Scientist: The target is a polyketide cyclase/dehydrase from Actinomycetes: MTLSATGAAHPDMVWQRYADVDRWATWSPQIKAVHSVGRRLGPGLSGTVQGLGGVRAAFVVEAVDHDRRTWTWRVRLGRIRIRLHHEVRPQGRGSTTSLKMHGPRLVLLAYAPLARLALHRLVQP

The starting antibody Fv, numbered sequentially along each chain, is: VH: QVQLQQSGPRLVRPSQTLSLTCAISGDSVSSSDVAWSWIRQSPSRGLEWLGRTYYSSRWHNDYAVSVKSRITVNPDTSRNQFTLQLNSVTPEDTALYYCARKVHGGYGNAFDYWGQGTLVTVSS VL: QSALTQPASVSGSPGQSITISCTGTSSDVGFIDLVTWYQQHPDKAPKVLLYYVSKRPSGVSSRFSGSKSGNTASLTISGLQAEDQADYHCSSIGLDMFQVFGGGTKLTVL

A model of the two together, with the target as the first chain:
């Protein structure tokens, strides 16, 4: 499942919103806090995303390419496992970001509205 | 330089709690980007990661599934150390126990500094 | 058993090359390029030998090299020397376990 959003935020700004874990809660409405060893994206960054309703999901960052502005991570909530691939591209004076998700189909469908809202907020100036 | 100095009893009776301490010099137990782990080594299982503690706005722990019901790893900022407590031990918990540091990004997230090791025997 | 599979022992003569395998799954070795190799001499703690599959820390000889294909990582030691006689451990990261290790390989230099 692939989602995308286009907005006026500069690609460098959007990338910093991904790369700085402390910024995730500022644009992702489902994220309350992120607890990890290290605060910058890099392979092996791991910890817990604390979400709404006390939900806690474990994560590991699989890959990061700062030059291409792509990154991939895996998230686990109980038995549910999702792989997420993000990309940021310039679009006019702003950016287009995309999110490719792999996981249980019903879980992805249920999550997609929140993910779409998060991507829309991510690309806002 | 970072040094990790271990201490604790080497003999523990079955059903009791194994307790070890790792004192840190050259770094702080609450340093950002750092996790503090316990790892054990036995001839039958090799190296086995047990758990970690790290500071991110507050203290957090992650534990291996195999020991999650019995393990506690606690930081002590006043003494700049961290501890392992493993409850309800059996002879299968006999191993050489190490504490180790992992720095995010450092050497591909490898364990870069290790304690000297403590051989703990669980026997009646 | 260990989460990653290594041969229990390997041997070689001085000057030869040997390879130690480390086989995991698509949930650890296969999905992430964070394979670490540790060298451990008797009565010593492990030391980082290779990280990120193939990178050498400062001070590690170019005789040590690493690679990965699919779910298997490999450590190759060329020009074997007596001081290479040690235990070798691979490790990776997985979602269910923040750290996984191989069972270890004892290298004997004959």
């Amino acid at each position: 499942m692939t989602l995308s959003a286009t907005g006026a935020a500069h690609p460098d700004m959007v990338w910093q919103r991904y790369a700085d874990v402390d910024r995730w809660a500022t644009w992702s409405p489902q994220i309350k806090a992120v607890h990890s060893v290290g605060r910058r994206l890099g392979p092996g960054l791991s910890g817990t995303v604390q979400g709404l309703g006390g939900v806690r999901a474990a994560f590991v960052v699989e890959a990061v390419d700062h030059d291409r502005r792509t990154w991939t991570w895996r998230v686990r909530l109980g038995r549910i496992r999702i792989r997420l691939h993000h990309e940021v591209r310039p679009q006019g004076r702003g950016s287009t970001t995309s999110l490719k998700m792999h996981g249980p189909r019903l879980v992805l469908l249920a999550y997609a509205p929140l993910a779409r809202l998060a991507l829309h907020r991510l690309v806002q100036p | 330089q970072v040094q990790l100095q271990q201490s604790g009893p080497r003999l523990v009776r079955p059903s009791q709690t194994l307790s070890l301490t790792c004192a840190i010099s050259g770094d702080s137990v609450s340093s950002s980007d750092v996790a503090w782990s316990w790892i054990r080594q036995s001839p039958s299982r090799g190296l086995e990661w047990l758990g970690r503690t790290y500071y991110s706005s507050r203290w957090h722990n992650d534990y291996a599934v195999s020991v999650k019901s019995r393990i506690t790893v606690n930081p002590d900022t006043s003494r700049n150390q961290f501890t392992l407590q493993l409850n309800s031990v059996t002879p299968e918990d006999t191993a050489l126990y190490y504490c180790a540091r992992k720095v995010h990004g450092g050497y591909g997230n490898a364990f870069d500094y290790w304690g000297q090791g403590t051989l703990v025997t669980v026997s009646s | 058993q260990s989460a990653l599979t290594q041969p229990a022992s390997v041997s070689g003569s001085p000057g030869q090359s040997i390879t130690i395998s480390c086989t995991g799954t698509s949930s650890d070795v296969g999905f992430i390029d964070l394979v670490t190799w540790y060298q451990q001499h008797p009565d010593k703690a492990p030391k980082v030998l290779l990280y990120y599959v193939s990178k050498r820390p400062s001070g590690v000889s170019s005789r040590f090299s690493g690679s990965k294909s699919g779910n298997t990582a490999s450590l190759t030691i060329s020009g074997l020397q007596a001081e290479d006689q040690a235990d070798y451990h691979c490790s990776s990261i997985g979602l269910d376990m923040f750290q996984v290790f191989g069972g270890g390989t004892k290298l004997t230099v004959l």

Colleague: All structures and outcomes here are computed rather than measured, with each effect judged by comparing predicted interfaces.

Scientist: Does the design with heavy Y54E and light F31H gain or lose affinity?

Colleague: It is predicted to lose a great deal. In the parent sequence, heavy Tyr54 hydrogen-bonds to target His35's backbone and rests against Ser36 and Val37, while light Phe31 lies against target Glu62 and Arg74. The variant has no reliable pose, so neither substitution can be singled out.

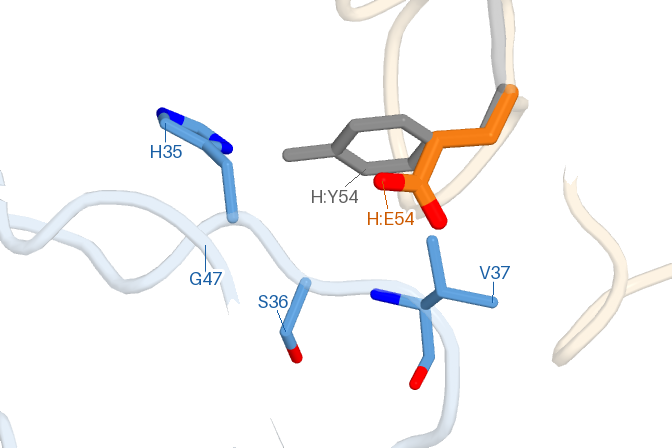
Heavy Y54E overlaid on the parent pose, with the old side chain gray, the new one orange, and target His35, Ser36, Val37 and Gly47 blue. These views use one predicted model apiece and draw its polar contacts as dashes; the description keeps to bonds found in a majority of the models.

Scientist: Can heavy Y54G with heavy H60T be regarded as beneficial?

Colleague: No, it is predicted to be detrimental. Glycine only grazes target Val37, giving up the tyrosine's contacts. Threonine trades the histidine's hydrogen bond to target His35 for contact with Ser36 and Val37. The pose shifts, losing hydrogen bonds to target Arg39 and Pro43.

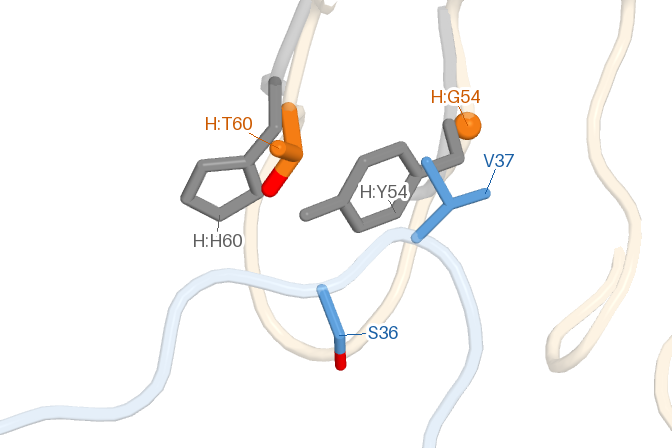
Heavy Y54G and H60T by target Ser36 and Val37, with the old binder overlaid on the new pose.

Scientist: Is heavy S56Y with light I32V a downgrade?

Colleague: Yes, a large predicted downgrade. Heavy Ser56 touches target His35 and hydrogen-bonds to Arg39, and light Ile32 meets target Glu62. Tyrosine might crowd the serine's site, but there is no dependable pose to check.

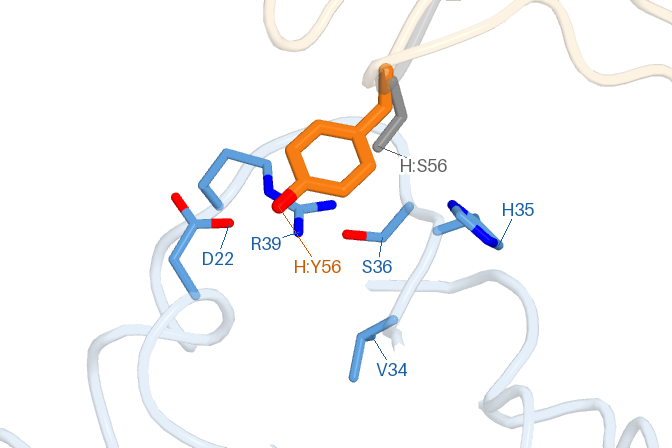
Heavy S56Y overlaid on the parent pose, near target His35, Ser36 and Arg39.

Scientist: How do heavy Y54L and light Y52F affect binding strength?

Colleague: Predicted strength falls sharply, and the pose becomes uncertain. Light Tyr52 only brushes target Pro43, so I suspect the leucine, which lacks the ring and hydroxyl that heavy Tyr54 presents to the target.

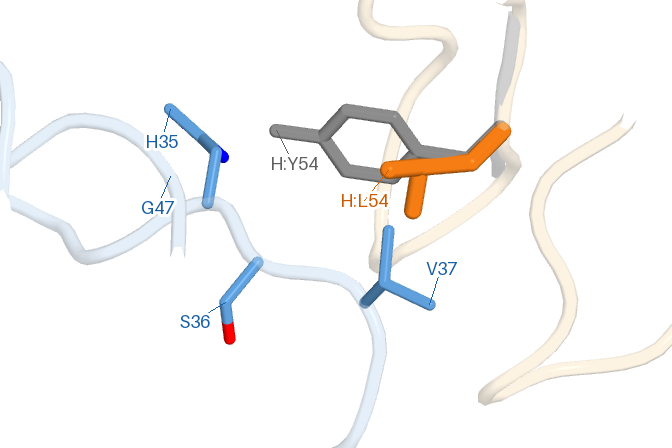
Heavy Y54L overlaid on the parent pose, near target His35, Ser36 and Val37.

Scientist: Does heavy S56I with light L34K gain or lose affinity?

Colleague: It loses heavily in the prediction, with no trustworthy pose. Isoleucine cannot keep serine's hydrogen bond to target Arg39, and lysine puts a charge where leucine lies against target Pro43. Either could contribute.

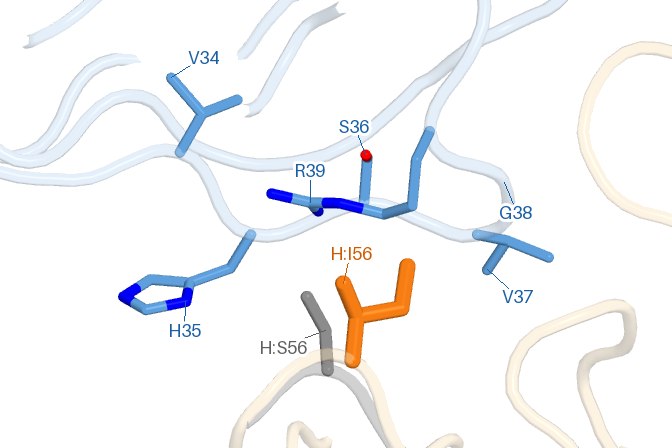
Heavy S56I overlaid on the parent pose, near target His35, Ser36 and Arg39.

Scientist: Are heavy Y54N and R58E beneficial together?

Colleague: No, they are predicted to be very detrimental. Heavy Arg58 sits near target Arg56, so reversing its charge could relieve repulsion. Losing the tyrosine's contacts may outweigh that, although the variant cannot be placed reliably.

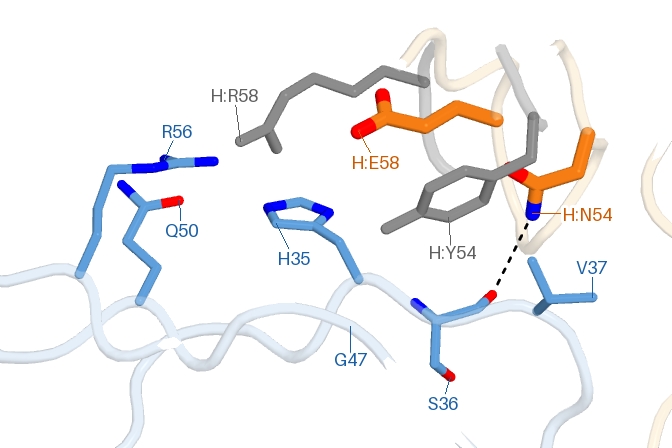
Heavy Y54N and R58E with target His35, Val37, Gln50 and Arg56.

Scientist: Should heavy V29I with heavy D33N be considered a downgrade?

Colleague: Yes, a predicted downgrade. Heavy position 29 makes no steady contact either way. Aspartate rests on target Gly38, whereas asparagine only skims Val37 through Arg39. Hydrogen bonds to target Arg39, Arg40 and Ser46 disappear elsewhere, suggesting an indirect cost.

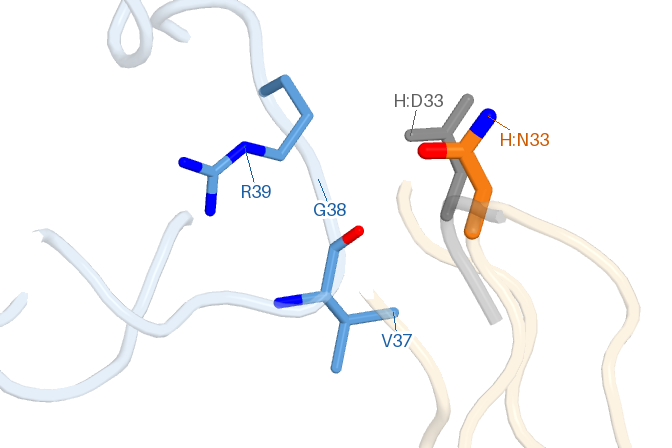
Heavy D33N with target Val37, Gly38 and Arg39.

Scientist: What is the impact of heavy D33Y with heavy S56N?

Colleague: Computed binding strength drops steeply. Both substitutions enlarge residues that meet the target loop at Gly38 and Arg39. Crowding is plausible, but the pose is too uncertain to tell.

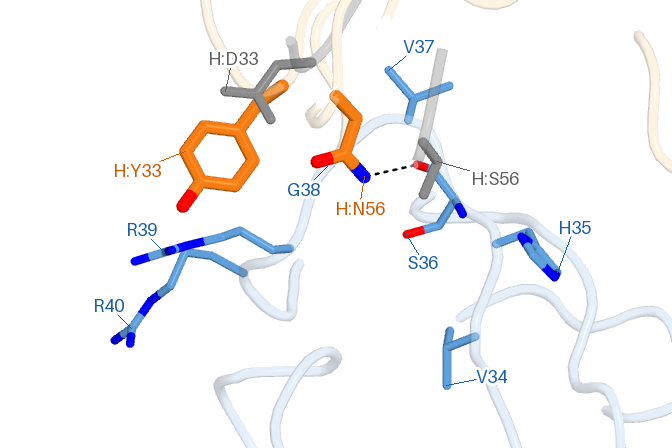
Heavy D33Y and S56N with target His35, Gly38 and Arg39.

Scientist: Do heavy H104S and light D96L raise or lower affinity?

Colleague: They lower predicted affinity greatly, leaving no credible pose. Heavy His104 fits against target Gly38, Gly42 and Leu45 and hydrogen-bonds to Arg40's backbone. Light Asp96 forms salt bridges with target Arg76 and Arg81. Serine probably underfills the first site, and leucine cannot pair with the arginines.

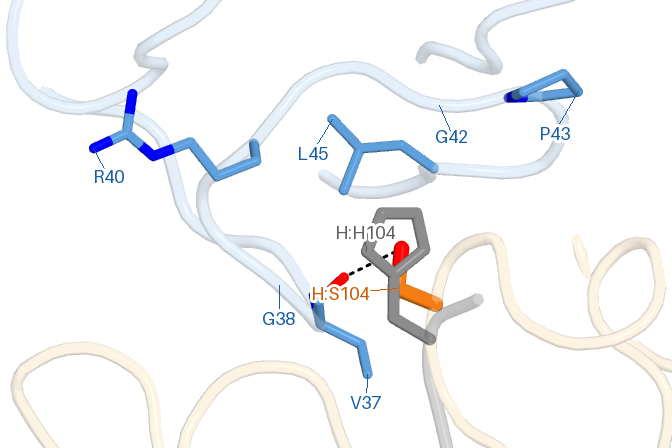
Heavy H104S with target Gly38, Arg40, Gly42 and Leu45.

Scientist: Can light G30E with light I93A be regarded as beneficial?

Colleague: Yes, it is predicted to be beneficial, and becomes the parent sequence. Light position 30 has no steady contact before or after, and alanine retains isoleucine's contact with target Val60. Elsewhere, heavy Tyr54 gains a hydrogen bond to target Ser36's backbone, light Leu95 gains a backbone hydrogen bond to target Arg76, and light Leu34 reaches target Gly44. Heavy Ser56 loses its bond to target Arg39. The pair may let the antibody settle more snugly.

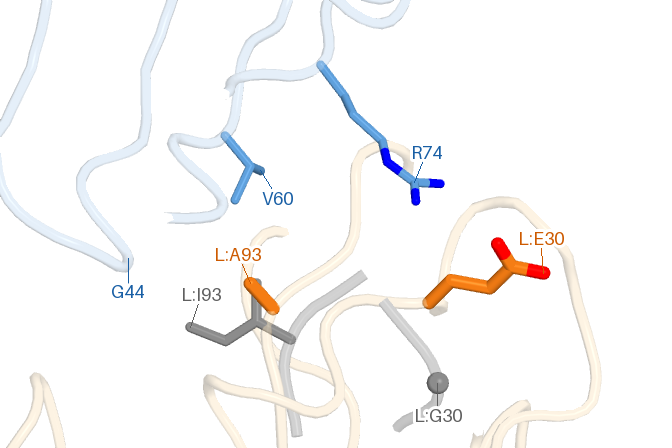
Light I93A and G30E with target Gly44, Val60 and Arg74.

Scientist: Is heavy A35G with light Y52W a downgrade from that parent sequence?

Colleague: No, essentially a lateral move in the prediction, so it is not kept. Glycine loosens alanine's contact with target Val37, and tryptophan meets target Pro43 as tyrosine now does. New contacts, heavy Arg52 with target Val37 and light Phe98 with target Val60, may compensate.

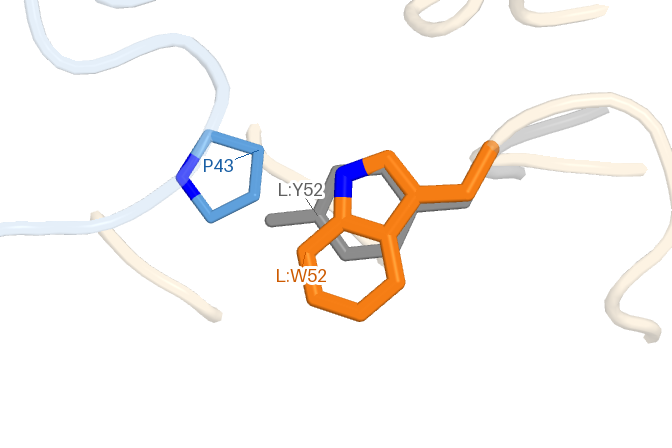
Light Y52W with target Pro43.

Scientist: What do heavy H104Y and light D28K do to binding strength?

Colleague: Predicted strength increases, and both join the parent sequence. Tyrosine keeps histidine's contacts with target Gly38, Arg40 and Leu45 and adds a hydrogen bond to Gly42's backbone. Light Phe98 also gains contact with target Val60. Light Asp28's salt bridge with target Arg81 gives way to a lysine lying against that like-charged residue. The tyrosine looks more helpful chemically, but its effect is not isolated.

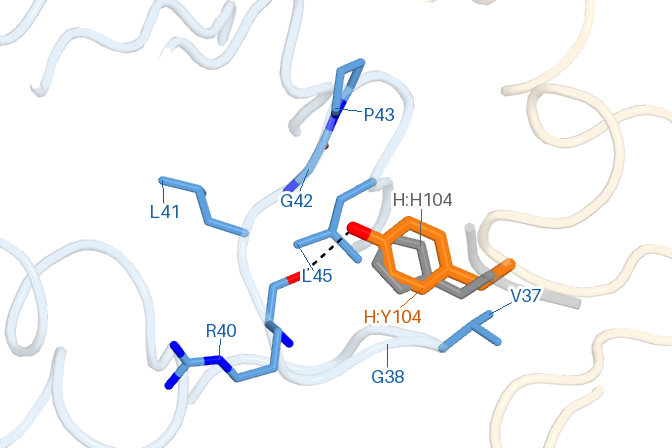
Heavy H104Y with target Gly38, Arg40, Gly42 and Leu45.

Scientist: Does heavy D33N with light L34N gain or lose affinity?

Colleague: It shows a large predicted loss. Heavy position 33 only grazes the target either way. Light Asn34 hydrogen-bonds to target Pro43's backbone but lacks leucine's contact with Gly44. Meanwhile, heavy Tyr104 trades target Gly38 for Val37 and loses both backbone hydrogen bonds, which probably outweighs the new one.

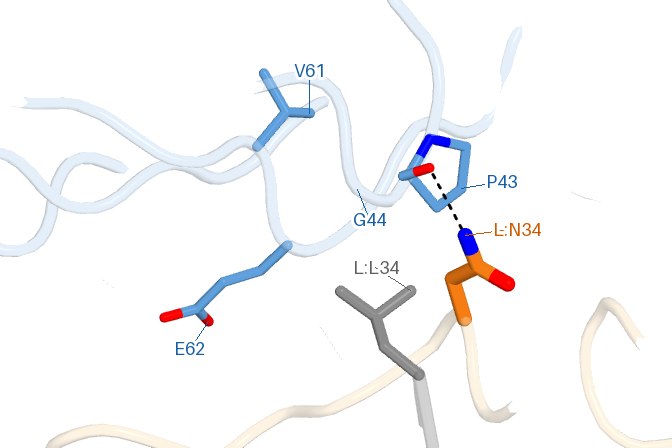
Light L34N with target Pro43, Gly44, Val61 and Glu62.

Scientist: Is heavy S56R with heavy Y104H beneficial?

Colleague: No, the pair is predicted to be inconsequential and is not kept. Where serine now just brushes the target, arginine forms a salt bridge with target Asp22 and hydrogen-bonds to the Ser36 and Gly38 backbones. Histidine gives up the bond to target Gly42, so the effects may cancel.

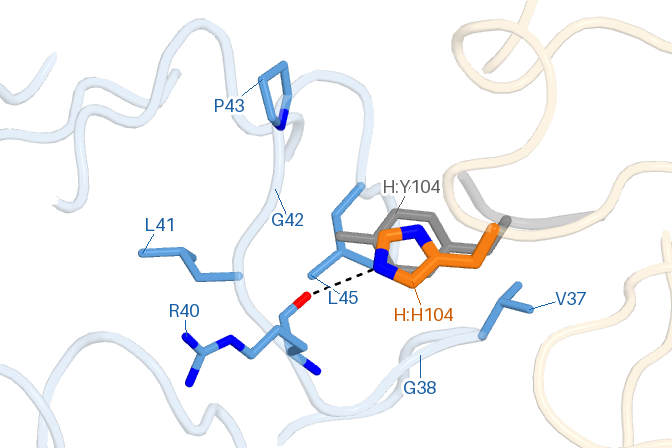
Heavy Y104H with target Gly38, Arg40, Gly42 and Leu45.

Scientist: Which design is best overall?

Colleague: The one carrying heavy H104Y and light D28K, G30E and I93A, whose confidently predicted interface ranks far above the start: VH: QVQLQQSGPRLVRPSQTLSLTCAISGDSVSSSDVAWSWIRQSPSRGLEWLGRTYYSSRWHNDYAVSVKSRITVNPDTSRNQFTLQLNSVTPEDTALYYCARKVYGGYGNAFDYWGQGTLVTVSS VL: QSALTQPASVSGSPGQSITISCTGTSSKVEFIDLVTWYQQHPDKAPKVLLYYVSKRPSGVSSRFSGSKSGNTASLTISGLQAEDQADYHCSSAGLDMFQVFGGGTKLTVL

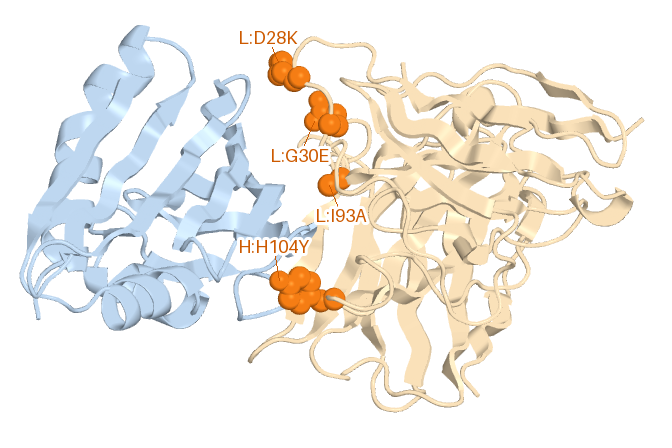
The final complex, with the target pale blue, the binder pale orange and side chains that differ from the start as orange spheres.

Scientist: What does this target want from a binder?

Colleague: The predictions favor aromatic side chains that can hydrogen-bond to its backbone: heavy Tyr54 along target His35 to Val37, and tyrosine or histidine at heavy 104 against the target loop from Gly38 to Gly42. They also favor hydrophobic contacts, with light Leu34 on target Pro43 and light Phe31, Leu95 and Phe98 around target Val60, where alanine suffices at light 93. Acidic light Asp96 suits target Arg76 and Arg81.

Because substitutions come in pairs, the warnings are inferences. Avoid replacing heavy Tyr54, making light 34 polar, or removing the heavy 104 ring together with the light 96 charge. Designs replacing heavy Asp33 also fare poorly, as do those with tyrosine, isoleucine or asparagine at heavy 56, although arginine is accommodated there, so size alone is unlikely to be the obstacle.